A phenylalanine in the target's last strand sat at the heart of this site, with side chains from the binder's second and third helices gathered around it. The target was an outer membrane protein beta-barrel domain-containing protein from Bacteroidota, and the binder was a 79-residue, three-helix miniprotein. Every structure and every verdict on binding here came from prediction rather than measurement.

The target sequence: MKKVLVALTMILGVSFANAQAYSGKDDAKFQIGANFQDNGTGIGVTYDYGMGENFSIGATAGYVLGVDDAIDADFGDRFDLKARFNANLGSVMQLPDNIDVYPGLNLGLKNFGGHLGTRYFFSDGFGLFAEASVPFAKYKTDNLSEAEDLNNQFVFSFGATFNL

The starting binder: DNDHHEAKELMELLGMSKEALKKLLTTLIDIFKFIVDINEAVIAANEKSNPKLAANAKEGLELSKQQIEFQRSILAQLN

Predicted complex (target, then binder):
């Protein structure tokens, strides 16, 4: 981890000092990325909207691809939609303006869970994000097939984030 | 930032072998290729309906291509 962070800093060059990862109330973010999980990979899109100096709300949608045919997953198994809440801690942690760290909670079609995310902006409008998400509680607790459980997994996500 | 000694500087700073650094660089190149694809899709989907988002994605596209070229230049120093 430490070696990767140092290498990324040296390889990516210097941060843009005037980029702002979270600007408080009315901050609007759009992001697209890949979701990596057990039994598949997927695509996710997210919209977050700043409601205050250190918190935002949003929605994220995901679709799982690359599912083993034996799992026999349909559209409803692969698709997920979540509402979410984020604590935007960049200023509280005194991070550079172009970096934000945002733990949060999410409430989706399949489960209630939590996530931890970070955003790194190269310019005023473009950056990268990485997030880890874990389910805390599934809504269905019966014997779930692997297909029905696709969106009840730990997910690592990364991709591009944009200021709107 | 001399072109042909950055790889040695990275290896020394990180304590990484040549093979480990090659693996890191190829992974980073793949990551930024994926980011290029995202930016191209965002441009294509939004150029007419949301010019600000499309402009941000055009900037992201250029920055991502620059990162790939830089990472490839370091990777070439290791061969």
């Amino acid at each position: 981890m430490k070696k990767v962070l140092v290498a990324l800093t040296m390889i990516l060059g210097v941060s843009f000092a005037n980029a702002q990862a979270y600007s408080g109330k009315d901050d609007a973010k759009f992001q697209i990325g890949a979701n990596f999980q057990d039994n598949g990979t997927g695509i996710g899109v997210t919209y977050d909207y700043g409601m205050g100096e250190n918190f935002s709300i949003g929605a994220t949608a995901g679709y799982v691809l690359g599912v083993d045919d034996a799992i026999d997953a349909d559209f409803g198994d692969r698709f997920d939609l979540k509402a979410r809440f984020n604590a935007n801690l960049g200023s509280v942690m005194q991070l550079p303006d172009n970096i934000d760290v945002y733990p949060g909670l999410n409430l989706g079609l399949k489960n209630f869970g939590g996530h931890l995310g970070t955003r790194y902006f190269f310019s005023d409008g473009f950056g990268l994000f990485a997030e880890a998400s874990v389910p805390f509680a599934k809504y269905k607790t019966d014997n779930l097939s692997e297909a029905e459980d696709l969106n009840n997994q730990f997910v690592f996500s990364f991709g591009a984030t944009f200021n709107l | 930032d001399n072109d042909h000694h950055e790889a040695k500087e990275l290896m020394e700073l990180l304590g990484m072998s040549k093979e480990a650094l090659k693996k890191l660089l190829t992974t980073l190149i793949d990551i930024f290729k994926f980011i290029v694809d995202i930016n191209e899709a965002v441009i294509a989907a939004n150029e007419k309906s949301n010019p600000k988002l499309a402009a941000n994605a055009k900037e992201g596209l250029e920055l991502s291509k620059q990162q790939i070229e830089f990472q490839r230049s370091i990777l070439a120093q290791l061969n």

Each design made replacements in the running best, which at first was the starting binder.

## Design 1

We began on binder helix 3, with L53I, A57L, E59S and L63M. L53 had touched target F162 and L164, A57 had met F162, E59 had hydrogen-bonded to S123, and L63 had rested on F16. The design scored far below the start. It had no reliable placement on the target, so we could only suspect that leucine at 57 crowded target F162.

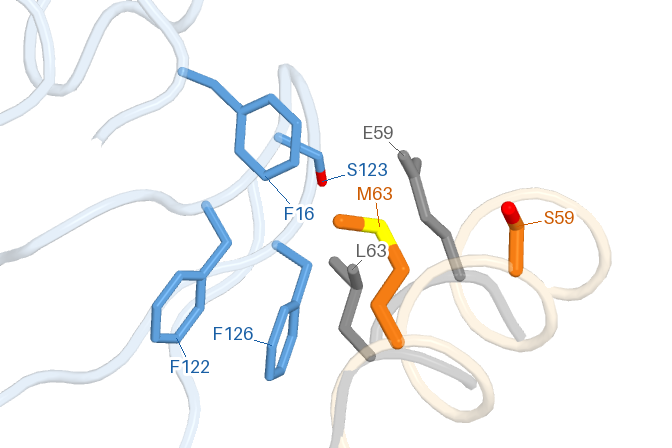
Binder L63M and E59S, laid onto the earlier pose near target F16 and S123, with old side chains gray, new ones orange and target residues blue. Each close-up shows one of several predicted models, with close polar atoms joined by dashes; the description keeps to bonds found in a majority of the models.

## Design 2

Next came L53F, E59D, G60A and L63V, revisiting those contacts at 53, 59 and 63, plus a glycine that had grazed target F126. The predicted effect was strongly negative, and no dependable complex emerged. The shorter aspartate and valine may have fallen short of their partners, though neither was tested alone.

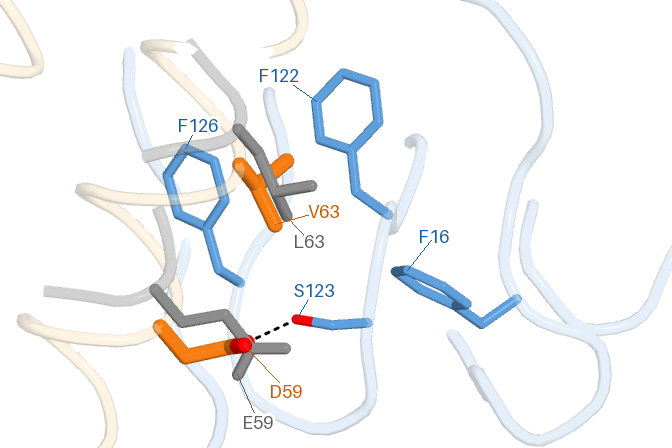
Binder L63V and E59D near target F16, F122, S123 and F126.

## Design 3

L13I, L28M, I35Y and S64V spanned all three helices. Binder I35 had nestled against target F126, L128 and G159, and L28 against I11, while L13 and S64 had only brushed the target. This came out far behind in the prediction, with its placement uncertain. Perhaps tyrosine was too large and polar for the isoleucine's hydrophobic seat.

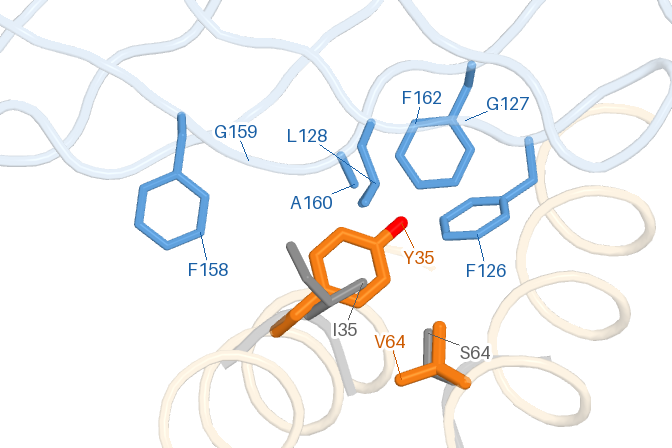
Binder I35Y and S64V, laid onto the earlier pose near target F126, L128 and G159.

## Design 4

Here I35Y was paired with F32Y, whose original ring had lain against target L12, F122 and L128. The pair scored below the start, without a trustworthy pose. Both replacements brought hydroxyls to a greasy surface, where burying them was probably costly.

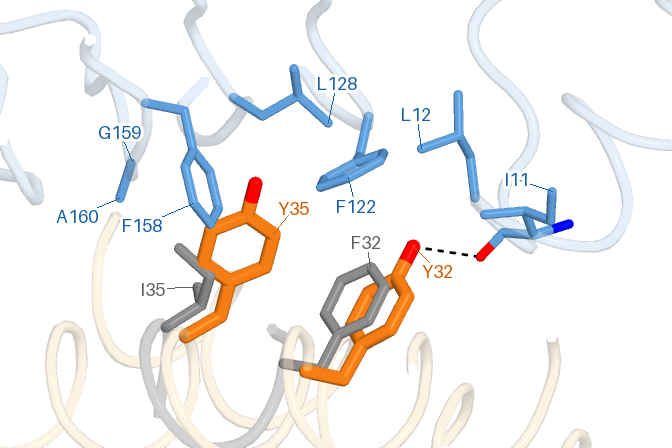
Binder I35Y and F32Y near target L12, F122, L128 and G159.

## Design 5

L14D and V42E put acids where the binder had touched target A7 and F162, respectively. The predicted effect was large and negative. No clear binding arrangement emerged, plausibly because nonpolar partners cannot repay a charge for the water it sheds.

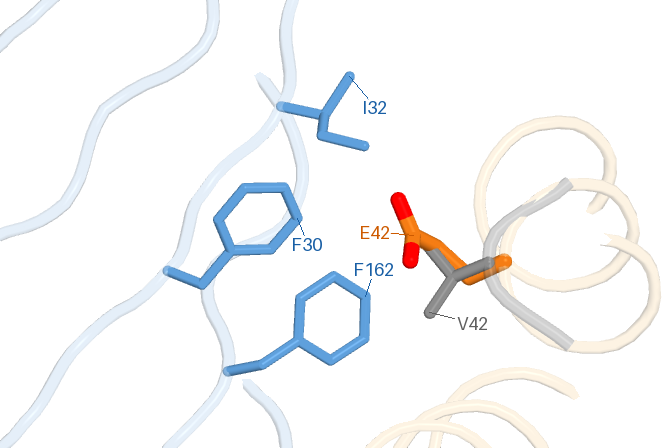
Binder V42E near target F30, I32 and F162.

## Design 6

Q71K changed a binder glutamine that had hovered at the edge of target I11 and L12. It came out ahead in the prediction and became the running best. The lysine lay against I11 and hydrogen-bonded to its backbone. Its shape probably suited this spot, offering a hydrocarbon stem for packing and an amine for a carbonyl oxygen.

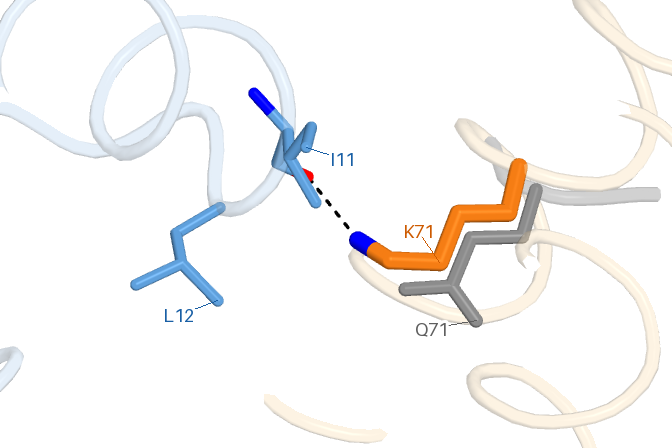
Binder Q71K beside target I11 and L12.

## Design 7

Then came E9N, I38T, L53R and L63Q. In the running best, E9 had skimmed target M10, I38 had met I32, G159 and A160, L53 had met F30, F162 and L164, and L63 had touched F126. The design scored far below the running best and could not be placed reliably. Making several hydrophobic contacts polar at once was the likely cause.

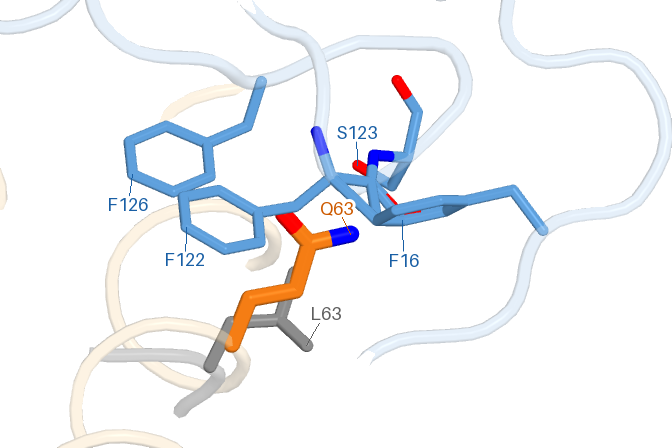
Binder L63Q, laid onto the earlier pose near target F16, F122 and F126.

## Design 8

L13Q and N56R replaced a leucine lying against target K3 and A7, and an asparagine that had touched G125 and hydrogen-bonded to the N163 backbone. The prediction was about level, so neither was kept. Arginine preserved those contacts and reached target F162, but glutamine made only glancing contact, and binder I38 and N39 lost some packing. Gains and losses may have cancelled.

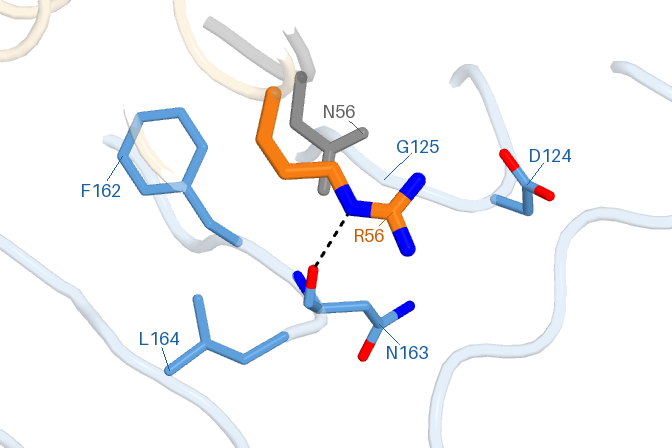
Binder N56R near target D124, G125, F162 and N163.

## Design 9

This design combined F32Y, K52R, L53T and E59S. Binder F32 had touched target F122 and L128, L53 had covered the F162 region, and K52 and E59 had hydrogen-bonded to the L164 backbone and S123, respectively. It came out far behind in the prediction, leaving no credible pose. Added polarity at 32 and 53 was one possible reason.

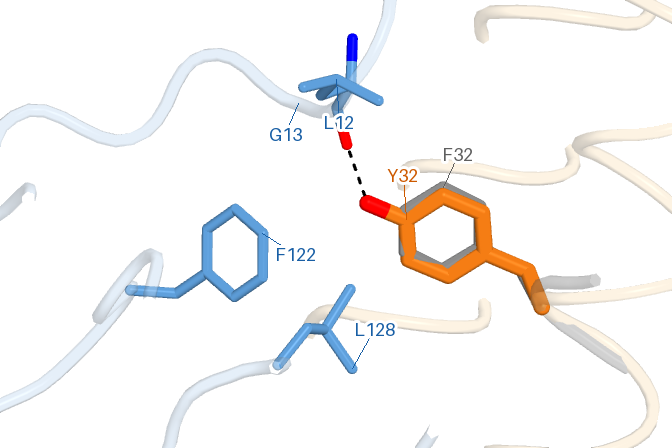
Binder F32Y near target L12, F122 and L128.

## Design 10

L13Q and N56R returned, now with E9I and Q67N. Binder E9 had grazed target M10, while Q67 had touched L12 and hydrogen-bonded to its backbone. The predicted effect was positive, and all four were carried forward.

Binder I9 now packed against target M10, Q13 touched K3, N67 kept the backbone bond, and R56 formed a salt bridge with D124. Since L13Q and N56R had been neutral as a pair, the gain probably needed E9I, Q67N or both, perhaps acting together with the arginine.

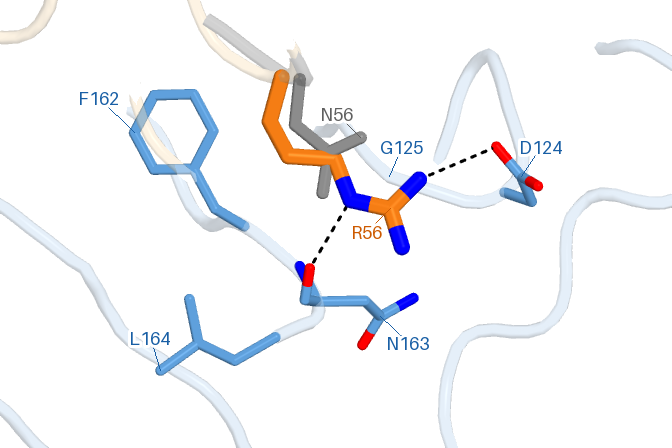
Binder N56R beside target D124, G125, F162 and N163.

## Design 11

Q13W put a tryptophan where the binder's glutamine had touched target K3. This single replacement scored far below the running best. With no dependable pose, contacts could not explain it, though the ring may have been too bulky beside the target's helix.

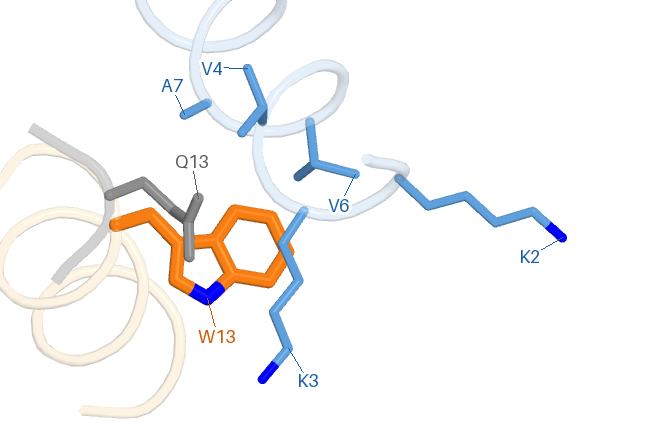
Binder Q13W, laid onto the earlier pose near target K3, V6 and A7.

## Design 12

Next were M11R, D30S, I31A and F70I. Binder M11 and D30 had made no lasting target contact, I31 had touched target F158, and F70 had touched M10. The design scored above the running best and took its place. Alanine still reached F158, while R11, S30 and I70 had no steady partners on the target. Elsewhere, binder Q13 shifted to target M10 and binder L24 met I11, but other contacts vanished, so the gain had no clear explanation.

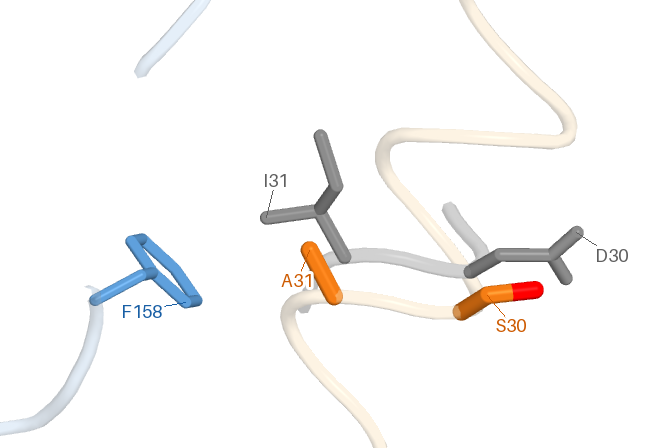
Binder I31A and D30S near target F158.

## Design 13

Q13N, L24H, K52Y and K71R followed. Binder Q13 and L24 had touched target M10 and I11, while K52 and K71 had hydrogen-bonded to the backbones of L164 and I11. The predicted effect was negative. Both bonds survived, and R71 added one to the target M10 backbone. However, N13 made only faint contact and binder N67 lost its bond to target L12, which may have outweighed that addition.

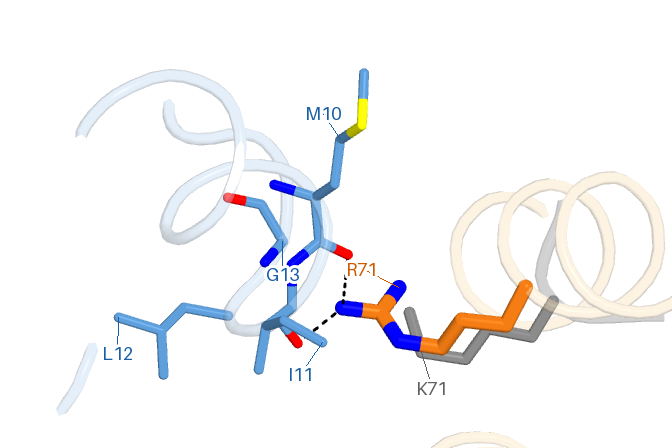
Binder K71R near target M10, I11 and L12.

## Design 14

Here the replacements were L10E, I35Y, R56H and E59Y. Binder L10 had touched target M10, I35 had sat among F126, L128 and F158, R56 had paired with D124, and E59 had bonded to S123. The design came out far behind in the prediction, with no convincing placement. Every design carrying I35Y had fallen behind, which cast suspicion on it, although it was never tried alone.

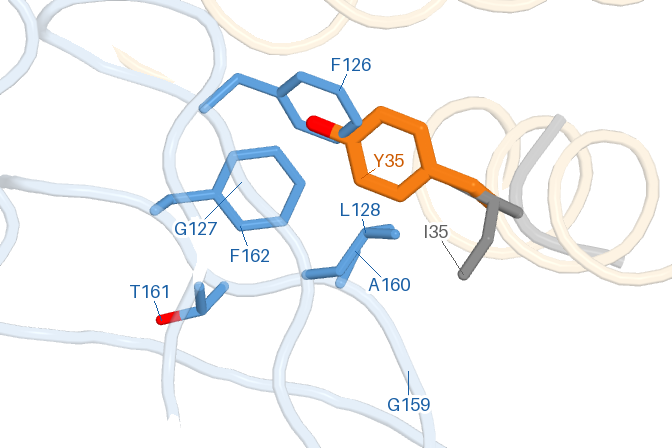
Binder I35Y, laid onto the earlier pose near target F126, L128 and G159.

## Design 15

L10M and A20D changed a binder leucine resting on target M10 and an alanine with no steady target contact. The pair came out ahead in the prediction and was kept. The new methionine still touched target M10, D20 found no target partner, and binder L24 lost its contact with I11. Flexible methionine may have fitted better, but the contacts did not settle which replacement helped.

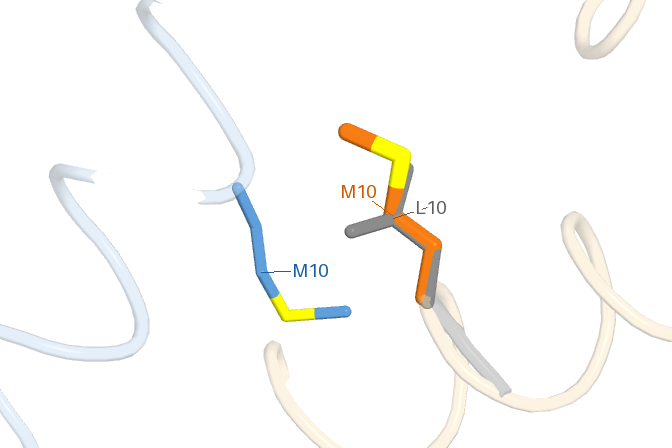
Binder L10M beside target M10.

## Design 16

F34M replaced a binder ring that had lain over target G33, A34 and F158. It scored about the same as the running best and was not kept. Methionine retained A34 and F158, suggesting that a flexible hydrophobic chain could stand in for the ring.

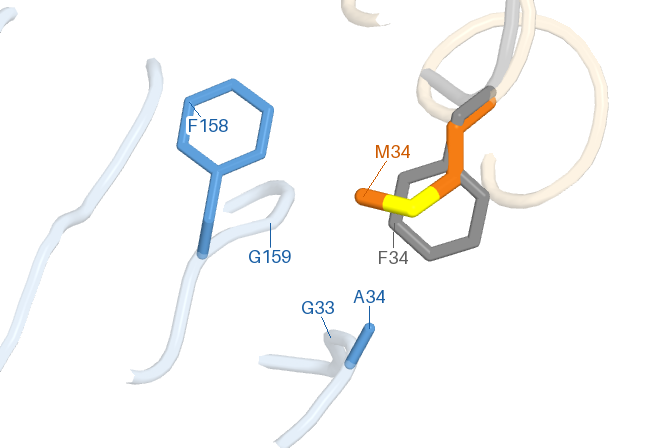
Binder F34M near target G33, A34, F158 and G159.

## What the predictions favored

Design 15 was the overall best and scored far above the start in the prediction. It carried E9I, L10M, M11R, L13Q, A20D, D30S, I31A, N56R, Q67N, F70I and Q71K.

Its sequence: DNDHHEAKIMREQLGMSKEDLKKLLTTLISAFKFIVDINEAVIAANEKSNPKLAARAKEGLELSKQNIEIKRSILAQLN

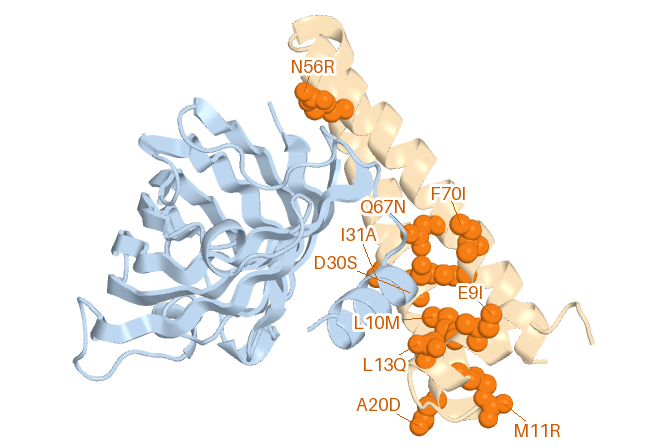
The final complex, with the target pale blue, the binder pale orange and side chains that differed from the start as orange spheres.

So what did this target want? The predictions favored a hydrophobic binder face against its strands, with F32, I35 and I38 along helix 2, V42, L53 and A57 around target F162, and L63 by target F16 and F126. Position 34 accepted phenylalanine or methionine, and alanine sufficed at 31. Nonpolar side chains at binder 10, 14 and 28 covered the target's helix.

Around that core, the favored designs placed polar side chains on helix 3. Binder K52, R56, N67 and K71 donated hydrogen bonds to the target's backbone, R56 also paired with target D124, and E59 bonded to target S123. Only the lysine at 71 showed a predicted benefit on its own.

The predictions disfavored tryptophan at binder 13. With less certainty about individual positions, because the replacements came in groups, they also disfavored tyrosine at 32 or 35, and charged or polar side chains at the hydrophobic positions 10, 14, 38, 42, 53 and 63.